# Reading a minibinder interface on the ChsH2 OB-fold

A tryptophan, with the largest ring system a side chain can offer, sits on a strand at the binding site of our target, a ChsH2 C-terminal OB-fold domain-containing protein from Actinomycetes. Facing it is an 89-residue minibinder. Every verdict on binding here comes from a prediction of the interface, and the structures too are computed rather than measured.

Target sequence: MSASKQQPVAEGLFTWPSDEPQLIGSERDGRYSFPARPNENQVLLKRRGTLWGFTTQQFRPPSPPYDGDDTAETFEPYALGYVELPGQLMVQARFTESSSDKLTIGQQMELRVVPYTVRPDGTEILTFAFAPVEGN

Starting binder: MKRTAEEYLEEIINIVIENADDPKDPSTLSEEDKERIRNLAEETAELGYSPETVLPAFIKVLRDLGKFVDHDLLYLAFGNSPKYAFLFQ

Computed backbone of the complex, before any changes:
């Protein structure tokens, strides 16, 4: 039996495998896009930026339309929002920190590749998120 | 002059901040205030603002006000609209 398999949630979103993963964006005429657009130059985006704004999802949404495999008791709150990558663009992402008390607009954030879900065959699906960096 | 998505979201957020016992739990609002929020959301949808416009407008308004309201408010406001189901995934 082979070891458990991992794969990115989508091709071309971030470099993987990598010890220092980067989002893959595109550039045209000094303007950046993420995800990368097919008719633009691919560029690697900066790993660090600043938290521009956020909100959290604290309660499991009603199903439907929510289709997660959790219950009200196992639902894990999450935070999402925007990280400004200096000189490039603002990226929408989830964050590894989910407590509103521990997120501060303007704080430094760094890209991580994190587990998203596990398929029925045991394959671990990976996505990206931003994490607070030491300090604000 | 057409009201922007931000103007609608600001009004919705202010109803919660001013009237909810707990801004993190919109169920604490009166039925009257919930209906005000749903009516504003319906107007937002009728003007054609997309979910991709509504979410960043919501976050920008929270940032500009220096307040915190959970994403759960968007469910109260837009949760019955198929157009906005994306916000809850």
């Amino acid at each position: 039996m082979s070891a458990s398999k991992q794969q990115p949630v989508a091709e071309g979103l971030f470099t993987w495998p990598s010890d220092e993963p980067q989002l893959i964006g595109s550039e045209r005429d000094g303007r950046y896009s993420f995800p990368a657009r097919p008719n633009e130059n691919q560029v690697l985006l900066k790993r660090r930026g600043t938290l521009w704004g956020f909100t959290t999802q604290q309660f499991r949404p009603p199903s439907p339309p929510y289709d997660g495999d959790d219950t009200a008791e196992t639902f894990e709150p999450y935070a999402l929002g925007y990280v400004e990558l200096p000189g490039q663009l603002m990226v929408q992402a989830r964050f590894t920190e989910s407590s509103s008390d521990k997120l501060t607009i303007g704080q430094q954030m760094e890209l991580r590749v994190v587990p998203y879900t596990v398929r029925p065959d045991g394959t671990e699906i990976l996505t990206f998120a931003f994490a607070p960096v030491e300090g604000n | 002059m057409k009201r922007t998505a931000e103007e609608y979201l600001e009004e919705i957020i202010n109803i919660v901040i001013e009237n909810a016992d707990d801004p993190k739990d919109p169920s604490t609002l009166s039925e009257e205030d919930k209906e005000r929020i749903r009516n504003l959301a319906e107007e937002t949808a009728e003007l054609g603002y997309s979910p991709e416009t509504v979410l960043p407008a919501f976050i920008k308004v929270l940032r500009d006000l220096g307040k915190f309201v959970d994403h759960d408010l968007l469910y109260l406001a837009f949760g019955n609209s198929p157009k906005y189901a994306f916000l809850f995934q």

Each substitution is made in the binder, and each variant is compared with the parent, the best design so far.

## F68Y

Can F68Y be regarded as beneficial for engaging the target?

Prediction: No, it is inconsequential. The binder's loop residue Phe68 rests against target Phe54, Thr55, Thr56 and Ser100. Tyrosine adds a hydrogen bond to Thr56 but gives up the Thr55 contact, perhaps an even trade.

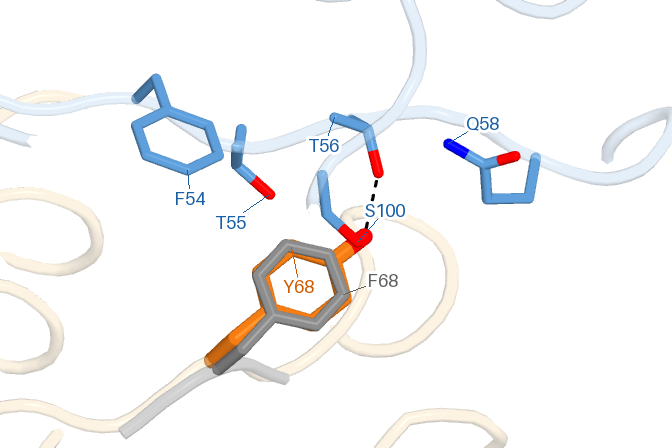
F68Y beside target Phe54, Thr55, Thr56 and Ser100, with the old side chain gray, the new one orange and target residues blue. Here and below, any dashes link polar atoms that lie close in one sampled model; the text goes by what most predictions agree on, which may be fewer bonds.

## R63L

Is binding better after R63L, or not?

Prediction: It is far worse. Arg63, on binder helix 3, hydrogen-bonds to the backbone of target Trp52 and lies against both Trp52 and Ile105. Leucine is shorter and its side chain cannot donate that bond, which may be why the variant has no reliable placement.

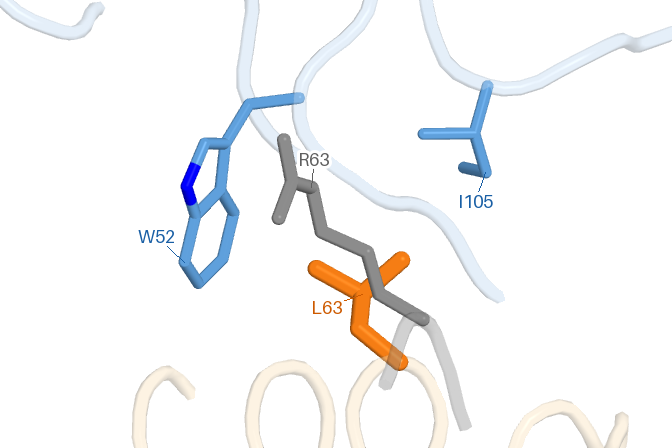
R63L with target Trp52 and Ile105.

## I59N

Suppose we introduce I59N. What happens to binding?

Prediction: Binding decreases sharply. From helix 3, the binder's Ile59 nestles among target Trp52, Gly53, Phe54, Thr55 and Tyr82. With asparagine, the modelled complex becomes uncertain. A polar amide probably pays to shed its water here and gets little back from the aromatic surroundings.

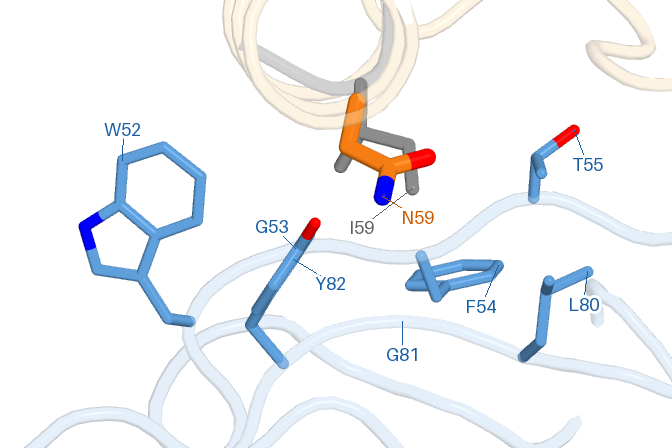
I59N, laid onto the parent's pose, amid target Trp52, Gly53, Phe54, Thr55 and Tyr82.

## L62P

Does L62P benefit engagement of the target?

Prediction: No, it makes little difference. Leu62 on binder helix 3 only grazes target Phe54 and Thr55. Proline keeps no lasting contact, and binder His71 loses its hydrogen bond to target Gln57. Neither this loss nor proline's tendency to disturb helices shows an evident cost.

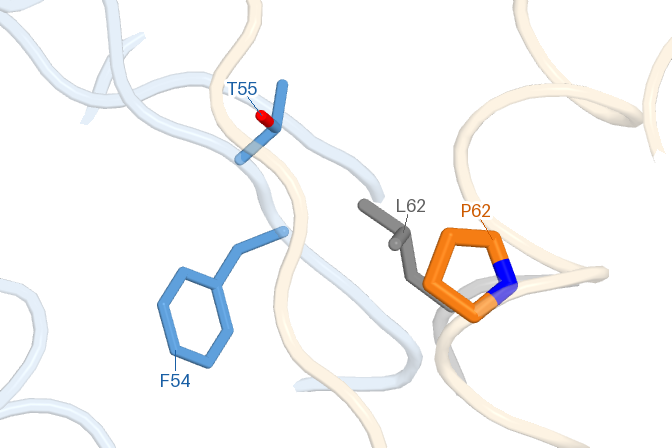
L62P near target Phe54 and Thr55.

## R63Y

Is binding any better with R63Y?

Prediction: No, it is much worse. Arginine's contacts with target Trp52 and Ile105 give way to an unsettled model. Tyrosine can donate a hydrogen bond, but its rigid ring presumably cannot deliver it to the backbone as flexible arginine does.

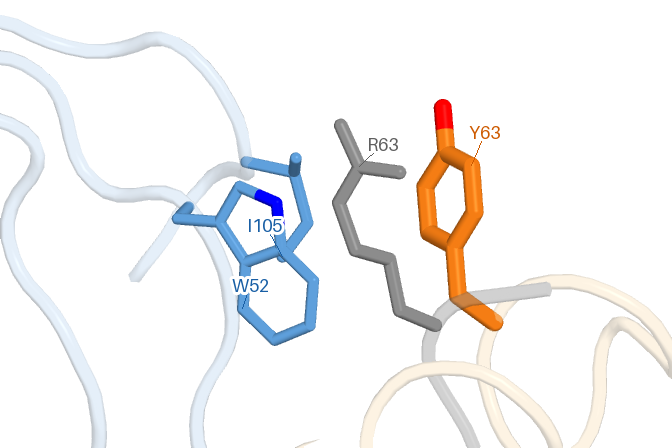
R63Y with target Trp52 and Ile105.

## K60W

What happens to binding if we introduce K60W?

Prediction: Binding stays about level. Lys60 on binder helix 3 leans on target Trp52, and tryptophan does the same, while binder Ile59 loses touch with target Phe54. The larger side chain finds no additional partner, which may explain the tie.

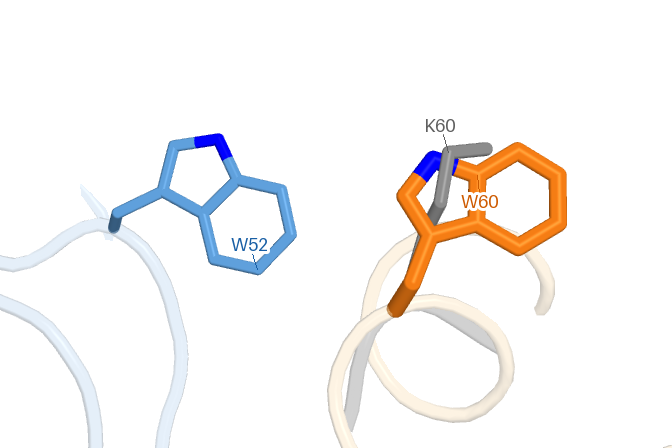
K60W beside target Trp52.

## L62F

Can L62F be counted as beneficial?

Prediction: No, it is strongly detrimental. Leucine merely brushes target Phe54 and Thr55, yet with phenylalanine the binder cannot be placed with confidence. Since proline is tolerated here, crowding by the ring is a likelier cause than the loss of leucine's contacts.

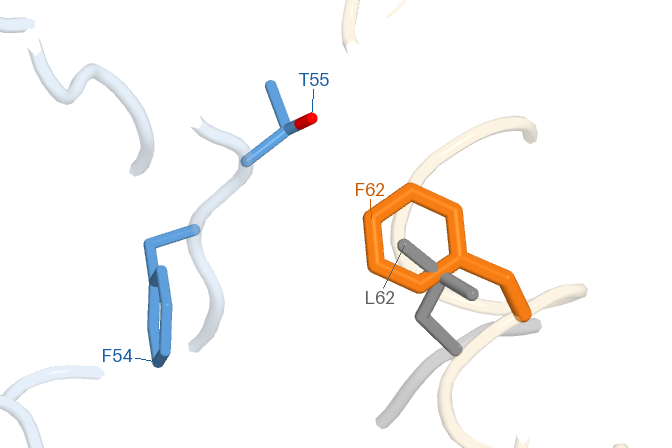
L62F near target Phe54 and Thr55.

## I59D

After I59D, is binding better or not?

Prediction: It is far worse. Isoleucine's fit against target Tyr82 and the strand from Trp52 to Thr55 is replaced by no dependable arrangement. Burying a charge is generally costly, and together with asparagine, aspartate suggests that this patch needs a nonpolar partner.

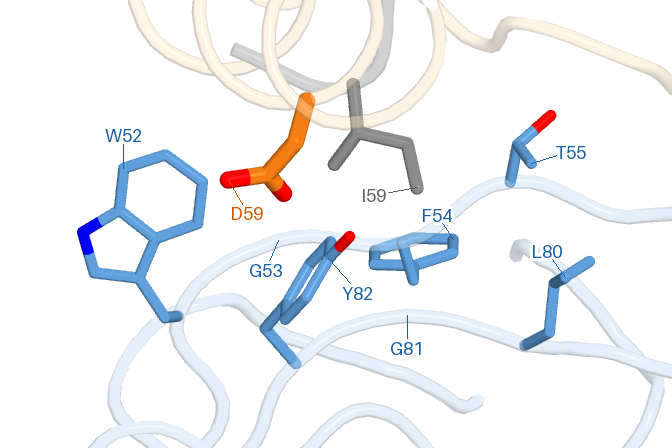
I59D, superimposed on the parent's pose, amid target Trp52, Gly53, Phe54, Thr55 and Tyr82.

## L55P

Say we introduce L55P. How does binding respond?

Prediction: Binding stays roughly put. Leu55 on binder helix 3 touches target Leu80, whereas proline has no consistent partner. Binder Ile59 also loses target Phe54, while binder Asp25 and Gln89 pick up target Phe59 and Pro65, respectively. Either these shifts compensate, or leucine may contribute little anyway.

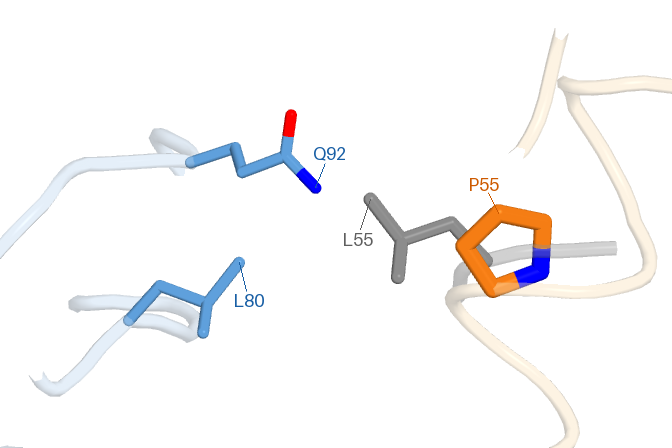
L55P with target Leu80 and Gln92.

## K60I

Is K60I beneficial for engaging the target?

Prediction: No, it is detrimental. Lysine lies against target Trp52, but the isoleucine variant docks uncertainly. Lysine and tryptophan both reach that ring, and a shorter side chain that branches near the backbone may struggle to do so.

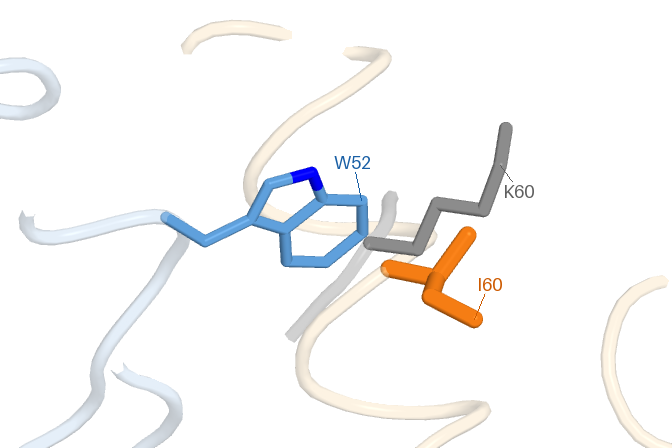
K60I beside target Trp52.

## R63W

Does R63W leave binding better, or not?

Prediction: It leaves it much worse. No trustworthy binding mode replaces arginine's hold on target Trp52 and Ile105. With leucine, tyrosine and tryptophan all falling short, hydrophobic bulk seems no substitute for a slender side chain that hydrogen-bonds to the target backbone.

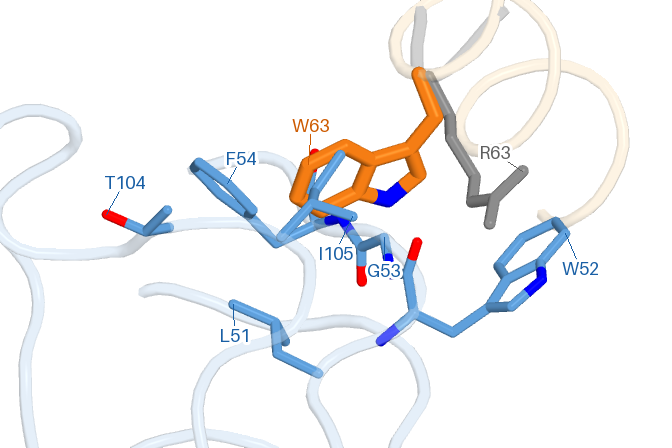
R63W, overlaid on the parent's pose, with target Trp52, Phe54, Thr104 and Ile105.

## P56F

If we introduce P56F, what happens to binding?

Prediction: Binding increases. Pro56 on binder helix 3 meets only target Tyr82, while phenylalanine spans Trp52, Tyr82 and Met90. Aromatic rings and methionine make good company for a phenyl group, the likely source of the gain. Elsewhere, binder Lys24 forms a salt bridge with target Asp101, and binder Tyr75 reaches target Gln57. This variant replaces the starting design as the parent.

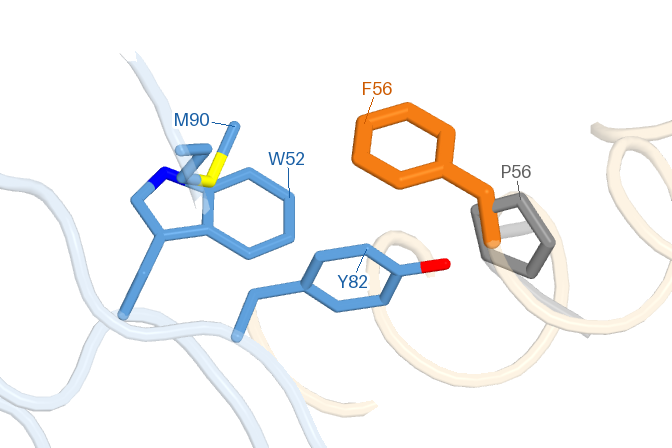
P56F among target Trp52, Tyr82 and Met90.

## L55F

Can L55F be regarded as beneficial in this parent?

Prediction: Yes, it is highly beneficial. Binder Leu55 now only skims target Leu80, Tyr82 and Gln92. Phenylalanine settles against all three, plus Thr55 and Gly81, although the binder's Lys24 salt bridge disappears. Glycine has no side chain, so the ring plausibly fills a hollow that neither leucine nor proline can. The parent now carries L55F+P56F.

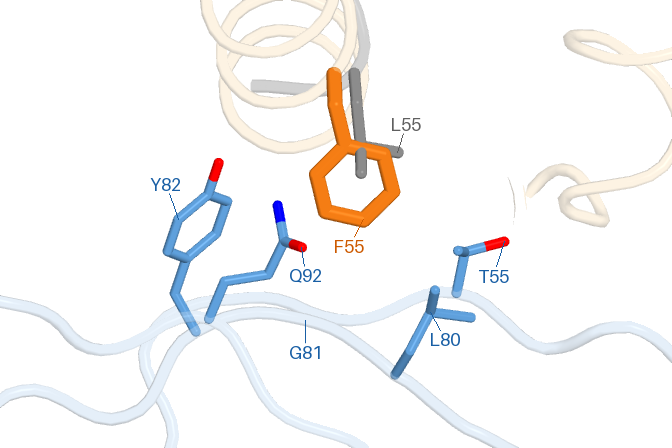
L55F among target Thr55, Leu80, Gly81, Tyr82 and Gln92.

## D70S

Is binding better after D70S, or not?

Prediction: Better, yes. In a binder loop, Asp70 hydrogen-bonds to target Thr56 and the backbone of Gln58, whereas serine makes only glancing contact. However, binder Lys24 now meets target Gln58, and binder Asp72 presses against target Gln57 and bonds to the Gln58 backbone. A smaller, uncharged residue may let these other side chains settle closer. D70S joins the parent.

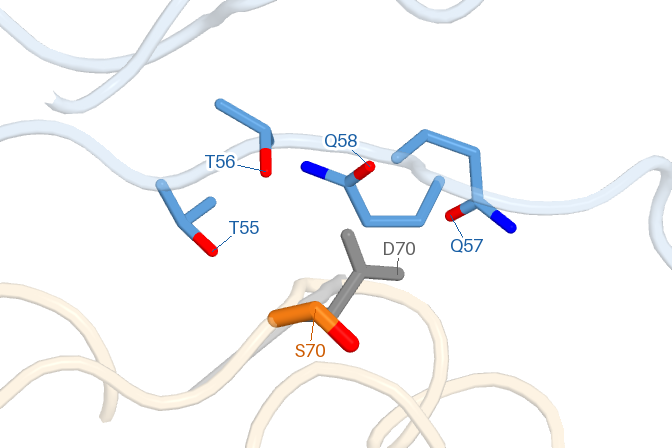
D70S alongside target Thr55, Thr56, Gln57 and Gln58.

## F68L

Suppose we make F68L. What becomes of binding?

Prediction: Binding stays about the same. Of phenylalanine's target partners, Phe54, Thr55, Thr56 and Ser100, leucine retains only Phe54. Since tyrosine also keeps that contact, nonpolar packing against Phe54 may be enough at this loop position.

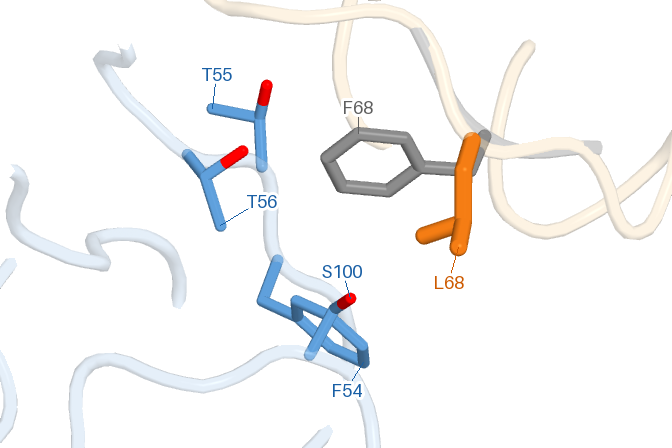
F68L beside target Phe54, Thr55, Thr56 and Ser100.

## H71L

Does engagement of the target benefit from H71L?

Prediction: No, the change is inconsequential. On binder helix 4, leucine gives up His71's hydrogen bond to target Gln57 but preserves its packing against Thr55, Gln57 and Leu80 and its backbone bonds to Thr55 and Thr56. Binder Phe55 and Phe88 lose target Gly81 and Pro65, respectively. The retained backbone bonds and packing probably matter most. The parent stands.

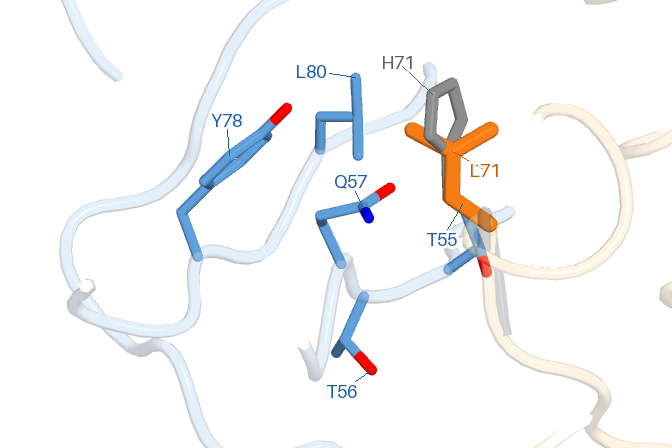
H71L with target Thr55, Thr56, Gln57, Tyr78 and Leu80.

## What does this target ask of a binder?

The best design overall is L55F+P56F+D70S. Its interface is modelled with confidence, and it is predicted to bind far better than the start.

Final binder: MKRTAEEYLEEIINIVIENADDPKDPSTLSEEDKERIRNLAEETAELGYSPETVFFAFIKVLRDLGKFVSHDLLYLAFGNSPKYAFLFQ

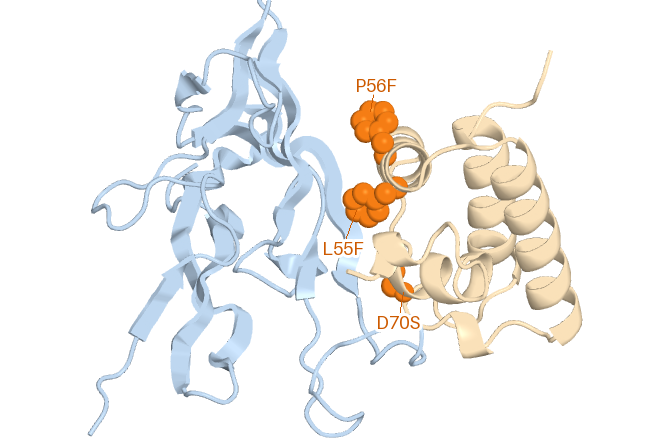
The whole final complex, with the target pale blue, the binder pale orange and the side chains of L55F+P56F+D70S as orange spheres.

The predictions favor a binder whose helix 3 lays a nonpolar face across the target's strands. Binder Phe55 covers the area around target Gly81, binder Phe56 joins target Trp52, Tyr82 and Met90, and binder Ile59 sits against the Trp52 strand. Beside them, binder Arg63 supplies a hydrogen bond to that strand's backbone.

Further along the binder, they favor small, neutral serine over aspartate at position 70. It is flanked by backbone hydrogen bonds from Val69 and His71 to the target strand at Thr55 and Thr56, while binder Asp72 engages target Gln57 through Phe59. There is latitude for tyrosine or leucine at binder position 68, leucine at 71 and tryptophan at 60, though none is expected to help.

The binder changes to avoid, by these predictions, are polar or charged residues at 59, aliphatic or aromatic replacements for Arg63, a bulky ring at 62 and isoleucine at 60.